User: The target is a GIY-YIG nuclease family protein from Actinomycetes.

Target sequence: MTASISITVLEVAEFASALRHHFGTAQTWRHGTPPAAPGVYVWATKGAVLYIGSAASLADRLAGYHGWITRYNPEERWEVSVIHMLKTHGANVCWLPTVDHPDALLLESRLIEWHRAKVGVAPVVVGWEAKRKSRRAAAEAWARNLWNDEQPPLGESQEDGHWPDIGRVA

Starting minibinder: LTKEQFLFIFKLYLEMLKIMMKELEKNPDEDDEDQKGDLEKIQSFKQSFQRFIKKNKFFVDLIQ

The two are predicted to dock like this:
Amino acid sequence: MTASISITVLEVAEFASALRHHFGTAQTWRHGTPPAAPGVYVWATKGAVLYIGSAASLADRLAGYHGWITRYNPEERWEVSVIHMLKTHGANVCWLPTVDHPDALLLESRLIEWHRAKVGVAPVVVGWEAKRKSRRAAAEAWARNLWNDEQPPLGESQEDGHWPDIGRVA
Amino acid sequence: LTKEQFLFIFKLYLEMLKIMMKELEKNPDEDDEDQKGDLEKIQSFKQSFQRFIKKNKFFVDLIQ
Repeated sequence: MTASISITVLEVAEFASALRHHFGTAQTWRHGTPPAAPGVYVWATKGAVLYIGSAASLADRLAGYHGWITRYNPEERWEVSVIHMLKTHGANVCWLPTVDHPDALLLESRLIEWHRAKVGVAPVVVGWEAKRKSRRAAAEAWARNLWNDEQPPLGESQEDGHWPDIGRVA
Repeated sequence: LTKEQFLFIFKLYLEMLKIMMKELEKNPDEDDEDQKGDLEKIQSFKQSFQRFIKKNKFFVDLIQ
């Protein structure tokens, strides 16, 4: 008996349904050198997805993380600290290109909310990027509807928790 | 989720919290709008951590 889906992490393979619905066809995560194209990427290790992101250029974004680690001390920028932490724990990256950058941003939000819908929490390295907040409501509705379509009983027992409303305060 | 995976993710939550708290302390009065955004991210992250603990209380009892 595996307990992998009864707790709070997903493996990259467990996003297959969400990817199939977003793209209209089955998708396989890619590894190795990313293209200079828009897309999403995932850091994962030890059977757990840790971070989901998107970029206008996968190549530039992922090469930029490498350059940040060589140029900056972790204490200088928290983003560098996060990437250092991921690499220290042996996280690897996989990616998928999208048709354009807006599609990558949408897919990023959908994958995060799919993770939250399936296991009740977002990936551990999430919620720290403010720009994802504006797309969250649509992605949450999308993930909830997909989850409900896969459930025979009423699937409206959405979280009791207050989904973080990280609104700006003027 | 195995015990090893649980302990690993638990450790990552603590490391992430340390990173976020350090960033908050660097610039306490530099820009109120930026500080409020960072504080809200930290609060959101703490709520996620609490949910993780709540959903995995079986393992939490094992690590004390």

All structures and shifts in binding here are computed predictions, unchecked by experiment.

What do the binder substitutions p.Leu12Gly and p.Lys36Glu do together?

Reply: They are predicted to destabilize the complex greatly, so the start remains the running best. Leu12, in the binder's first helix, nestles among target Leu50, Met85, His89 and Val124, while Lys36, in its second, has no lasting contact. The variant cannot be placed reliably. Stripping leucine from that largely hydrophobic patch is the likelier cause, though neither substitution is isolated.

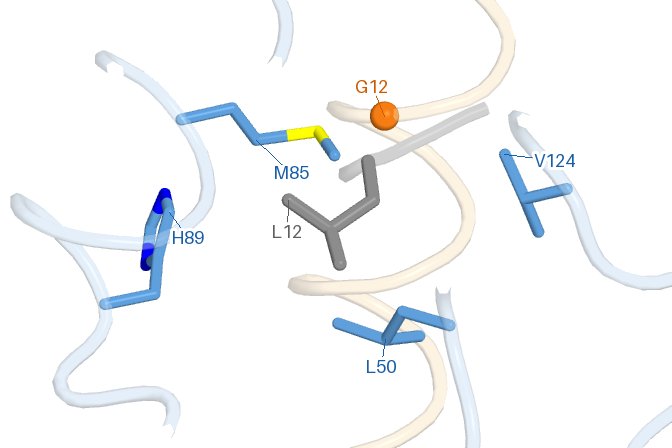
Binder p.Leu12Gly, with the old side chain gray, the new residue orange, and target Leu50, Met85, His89 and Val124 blue. Dashes in these pictures mark polar contacts in a single prediction; the text goes by what most predictions agree on, which may be fewer bonds.

User: What about p.Leu12Thr with p.Met16Phe?

Reply: The calculation disfavors the pair. Binder Met16 extends the Leu12 surface onto target Val82, Met85, Val125 and Trp128, and no dependable arrangement emerges once both change. Threonine may be too short and polar, or phenylalanine too rigid.

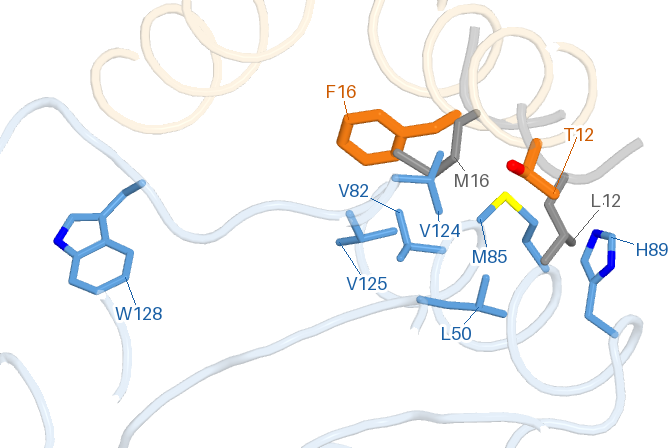
Binder p.Leu12Thr and p.Met16Phe near target Leu50, Val82, Met85 and Trp128.

User: And p.Ser48Asn?

Reply: It is strongly favored and becomes the running best. Ser48, in the binder's second helix, only grazes target Val121. Asparagine rests against target Ala122 and hydrogen-bonds to its backbone, suggesting that the longer amide reaches a partner serine cannot. Binder Lys26 also gains a salt bridge to target Glu75.

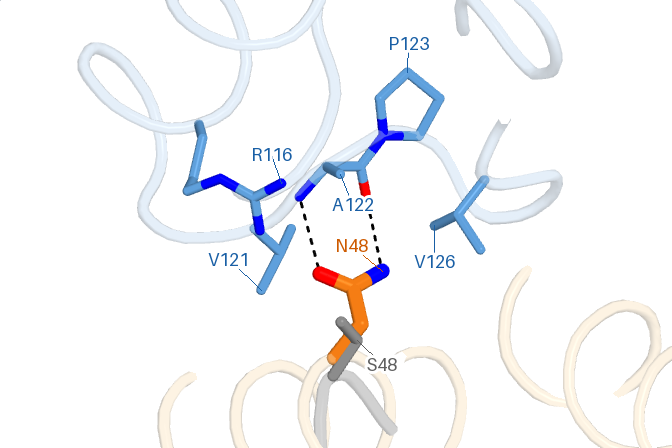
Binder p.Ser48Asn beside target Val121, Ala122 and Pro123.

User: On that background, how do p.Lys26Ile and p.Phe45Tyr fare?

Reply: Together they are predicted to destabilize the complex and are dropped. Isoleucine gives up the bridge to target Glu75. Tyrosine improves on phenylalanine's faint contact with target Val124 and hydrogen-bonds to its backbone, but binder Arg51 now approaches the likewise positive target Arg116. The electrostatic costs may outweigh the new bond.

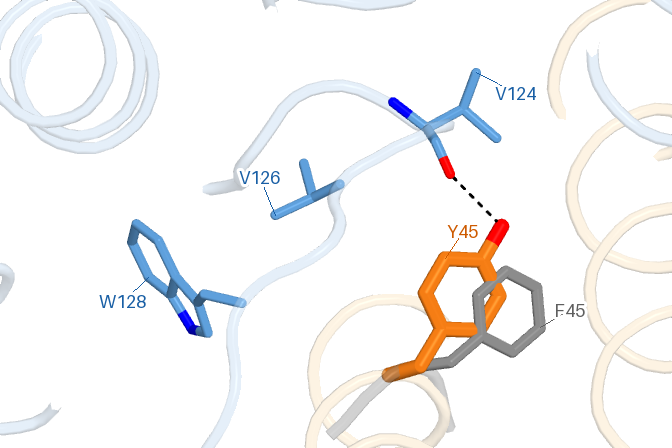
Binder p.Phe45Tyr with target Val124, Val126 and Trp128.

User: What does p.Asn48Tyr do?

Reply: The calculation heavily disfavors it, so Asn48 stays. The amide that bonds to target Ala122 is gone, and the binder's placement becomes uncertain. A bulky ring probably fits poorly against this target loop.

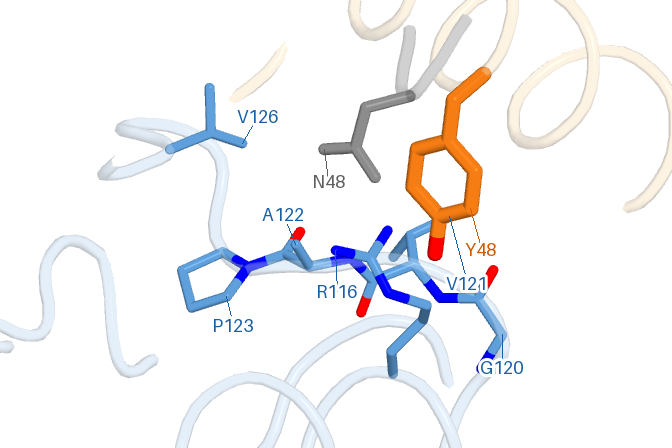
Binder p.Asn48Tyr, overlaid on the earlier design's pose, near target Arg116, Val121 and Ala122.

User: How about p.Ile42Met?

Reply: Predicted stability is essentially unchanged, as is the running best. Neither side chain engages the target consistently. The bridge from binder Lys26 to target Glu75 disappears, which suggests it contributes little.

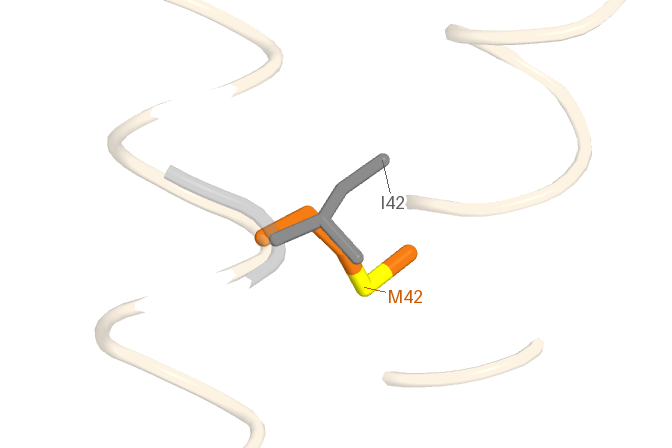
Binder p.Ile42Met, with no target residue near enough to draw.

User: What happens with p.Phe8Gly?

Reply: It is predicted to destabilize the complex. Phe8, in the binder's first helix, lies against target Thr45, Lys46, Leu50 and His89, whereas glycine merely brushes His89. Binder Gln5 loses its hydrogen bond to the target Lys46 backbone, binder Lys26 loses its bridge, and binder Arg51 nears target Arg116.

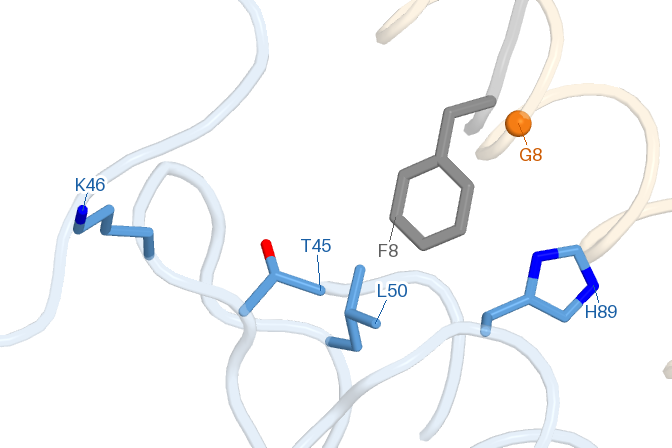
Binder p.Phe8Gly facing target Thr45, Lys46, Leu50 and His89.

User: And p.Phe8Lys?

Reply: This trial comes out about even, and Phe8 is retained. Lysine also forfeits the ring's contacts and the binder Gln5 bond, so those losses alone cannot explain the glycine result. Lysine may preserve a helix that glycine loosens.

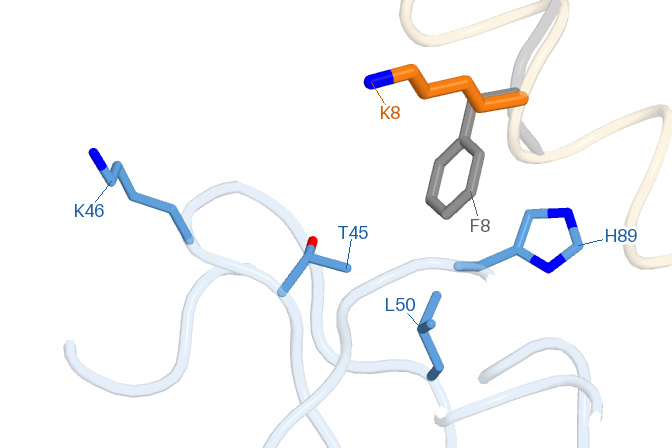
Binder p.Phe8Lys facing target Thr45, Lys46, Leu50 and His89.

User: What of p.Leu1Met with p.Gly37Glu?

Reply: The pair is predicted to stabilize the complex, and both enter the running best. At the binder's N terminus, methionine leans on target Val9 just as leucine does. Glutamate skims target Ala130, where glycine has no regular partner. These contacts explain little; replacing glycine may steady the second helix, but the credit cannot be divided.

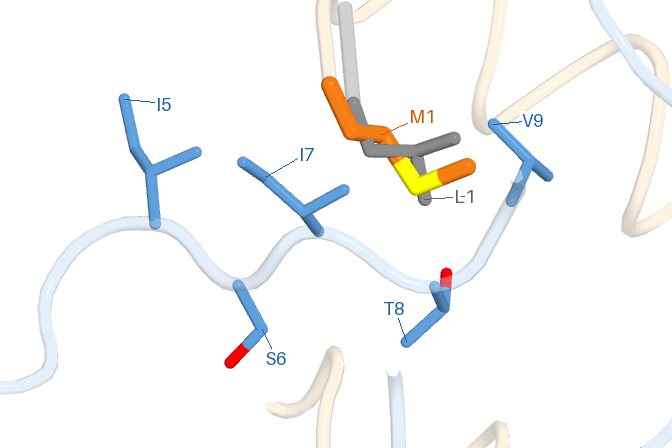
Binder p.Leu1Met alongside target Ile5 through Val9.

User: How does p.Phe58Glu compare?

Reply: The calculation has no real preference, so it is not adopted. Marginal contact with target Ser4 becomes marginal contact with Ile5 and Ser6. Elsewhere, binder Phe45 settles onto target Val124, while binder Glu40 and Lys41 lose target Lys133 and Trp78, respectively.

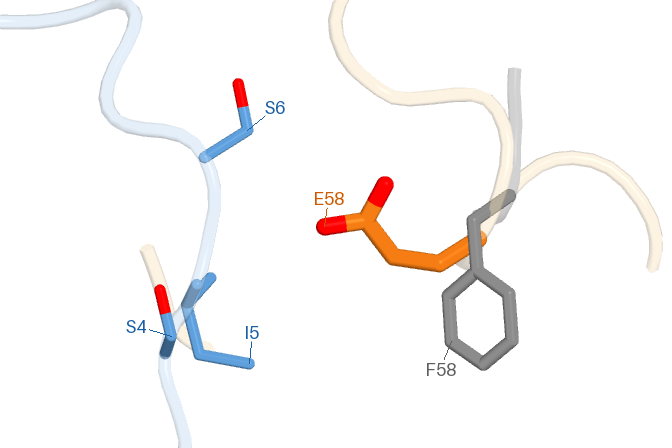
Binder p.Phe58Glu near target Ser4, Ile5 and Ser6.

User: And p.Ser44His?

Reply: It is predicted to be neutral and is left out. Serine has no persistent target contact, and histidine only just reaches target Arg136. The salt bridge from binder Glu40 to target Lys133 is lost without evident cost.

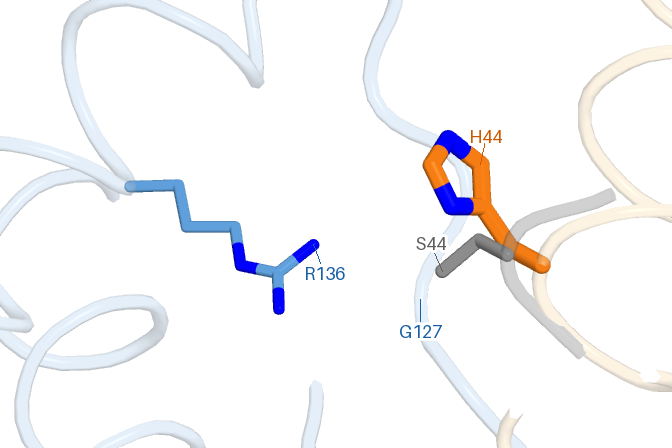
Binder p.Ser44His with target Gly127 and Arg136.

User: What do p.Asp38Phe and p.Glu40Phe do?

Reply: They are favored by the calculation and join the running best. In the binder's second helix, Asp38 hardly meets target Trp78, but Phe38 sits against it, while binder Lys41 loses that contact. Binder Phe40 trades the salt bridge with target Lys133 for packing. Rings plausibly suit both the tryptophan and the lysine's hydrocarbon stem, though either substitution could drive the gain.

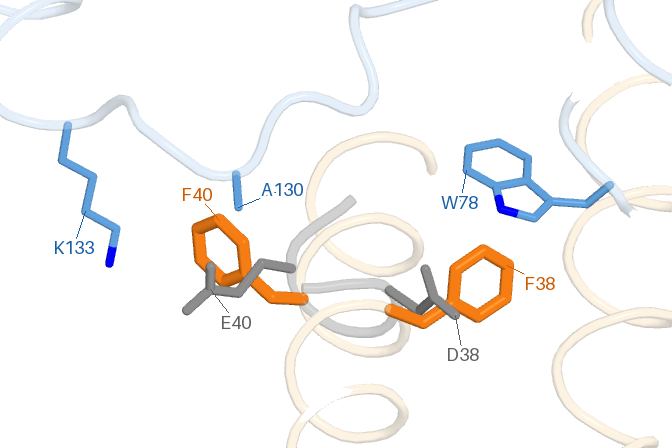
Binder p.Asp38Phe and p.Glu40Phe with target Trp78, Ala130 and Lys133.

User: How about p.Glu37Gln with p.Asp61Pro?

Reply: Predicted stability holds level, and neither is kept. Both positions lack a firm target contact before and after. A negative charge at binder position 37 therefore seems unnecessary, and proline may be tolerated because it lies near the chain's end.

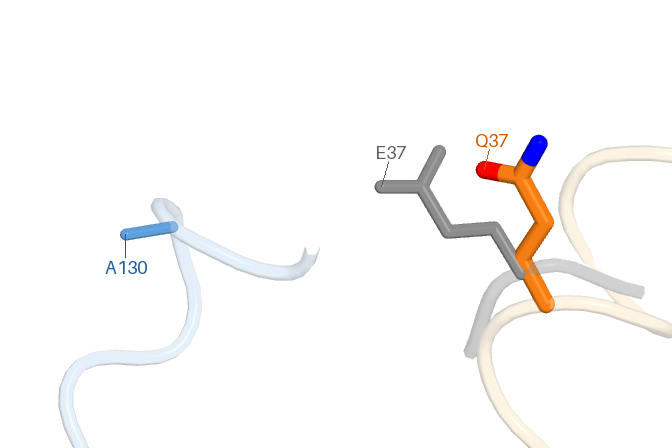
Binder p.Glu37Gln near target Ala130.

User: And p.Tyr13Phe with p.Phe52Thr?

Reply: A large destabilization is predicted. Binder position 13 still contacts target Val124, and position 52 still contacts target Thr8. Binder Met20 and Lys55 lose target Trp78 and Gly120, respectively, while binder Lys41 regains Trp78 and binder Lys26 bonds to the target Glu76 backbone. These shifts do not clearly explain so large an effect. The missing tyrosine hydroxyl or the smaller side chain at 52 might alter how the helices sit.

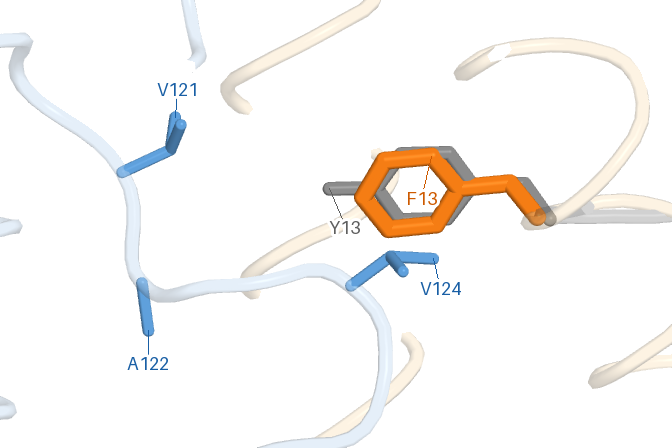
Binder p.Tyr13Phe beside target Val121, Ala122 and Val124.

User: What about p.Lys41Met and p.Ile63Val?

Reply: The calculation is indifferent, so the running best stands. Binder position 41 moves from target Trp128 to Trp78 and Gly127, perhaps an even exchange, and position 63 stays unengaged. Binder Ile19 loses target Met85, and binder Lys26 loses its hydrogen bond to the target Glu75 backbone.

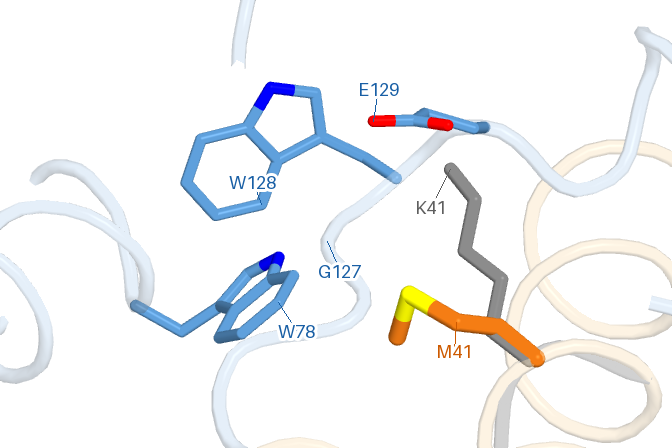
Binder p.Lys41Met among target Trp78, Gly127, Trp128 and Glu129.

User: How does p.Phe40Tyr fare?

Reply: It makes no appreciable predicted difference, and Phe40 remains. Tyrosine meets target Lys133 more lightly, and binder Lys26 again releases the target Glu75 backbone. Close packing at this position appears dispensable.

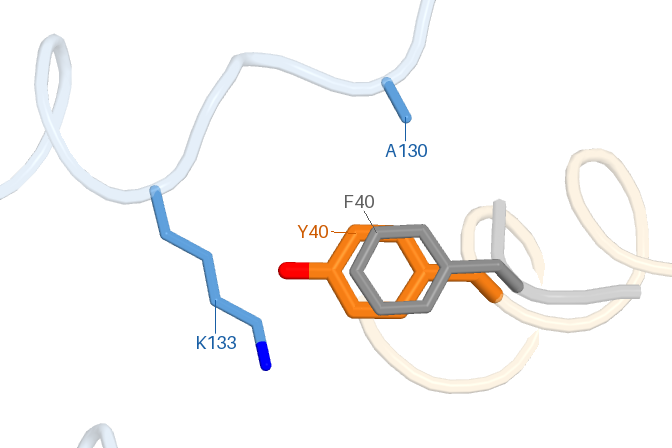
Binder p.Phe40Tyr with target Ala130 and Lys133.

User: And p.Leu12His?

Reply: It is strongly disfavored by the calculation. Histidine keeps leucine's target neighbors, Leo50 aside from no change in position, namely Leu50, Met85, His89 and Val124, so the cause is probably chemical: burying a polar ring in a mostly hydrophobic patch is costly. That reading also fits the paired trials that put glycine or threonine here.

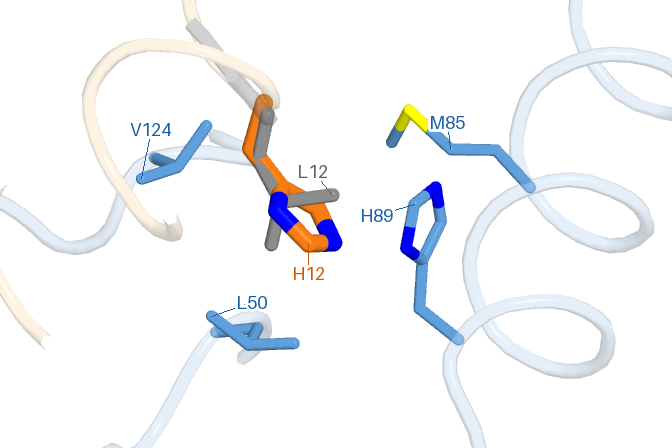
Binder p.Leu12His among target Leu50, Met85, His89 and Val124.

User: Which design is best overall?

Reply: The one carrying p.Leu1Met, p.Gly37Glu, p.Asp38Phe, p.Glu40Phe and p.Ser48Asn, which is predicted to form a far more stable complex than the start.

Its sequence: MTKEQFLFIFKLYLEMLKIMMKELEKNPDEDDEDQKEFLFKIQSFKQNFQRFIKKNKFFVDLIQ

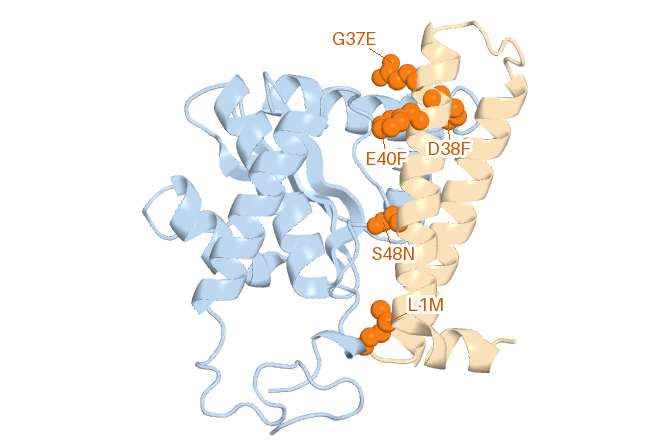
The whole final complex, with the target pale blue, the binder pale orange, and side chains that differ from the start as orange spheres.

User: What does this target want from a binder?

Reply: The predictions favor a hydrophobic face on the first helix, with binder Leu12, Met16, Ile19 and Met20 covering target Leu50, Trp78, Val82, Met85 and Val124. Leucine at 12 has the clearest support. On the second helix, they favor asparagine at 48, bonded to the target Ala122 backbone. Phenylalanines at 38 and 40, against target Trp78 and Lys133, are favored as a pair, as are binder Met1 and Glu37.

They disfavor small or polar residues at binder position 12, glycine at 8 and tyrosine at 48, along with the tested paired replacements of Tyr13 and Phe52 and of Lys26 and Phe45. Peripheral binder positions such as 42, 44 and 58 tolerate the substitutions tried, and individual salt bridges appear to matter less than hydrophobic fit and a well-placed amide.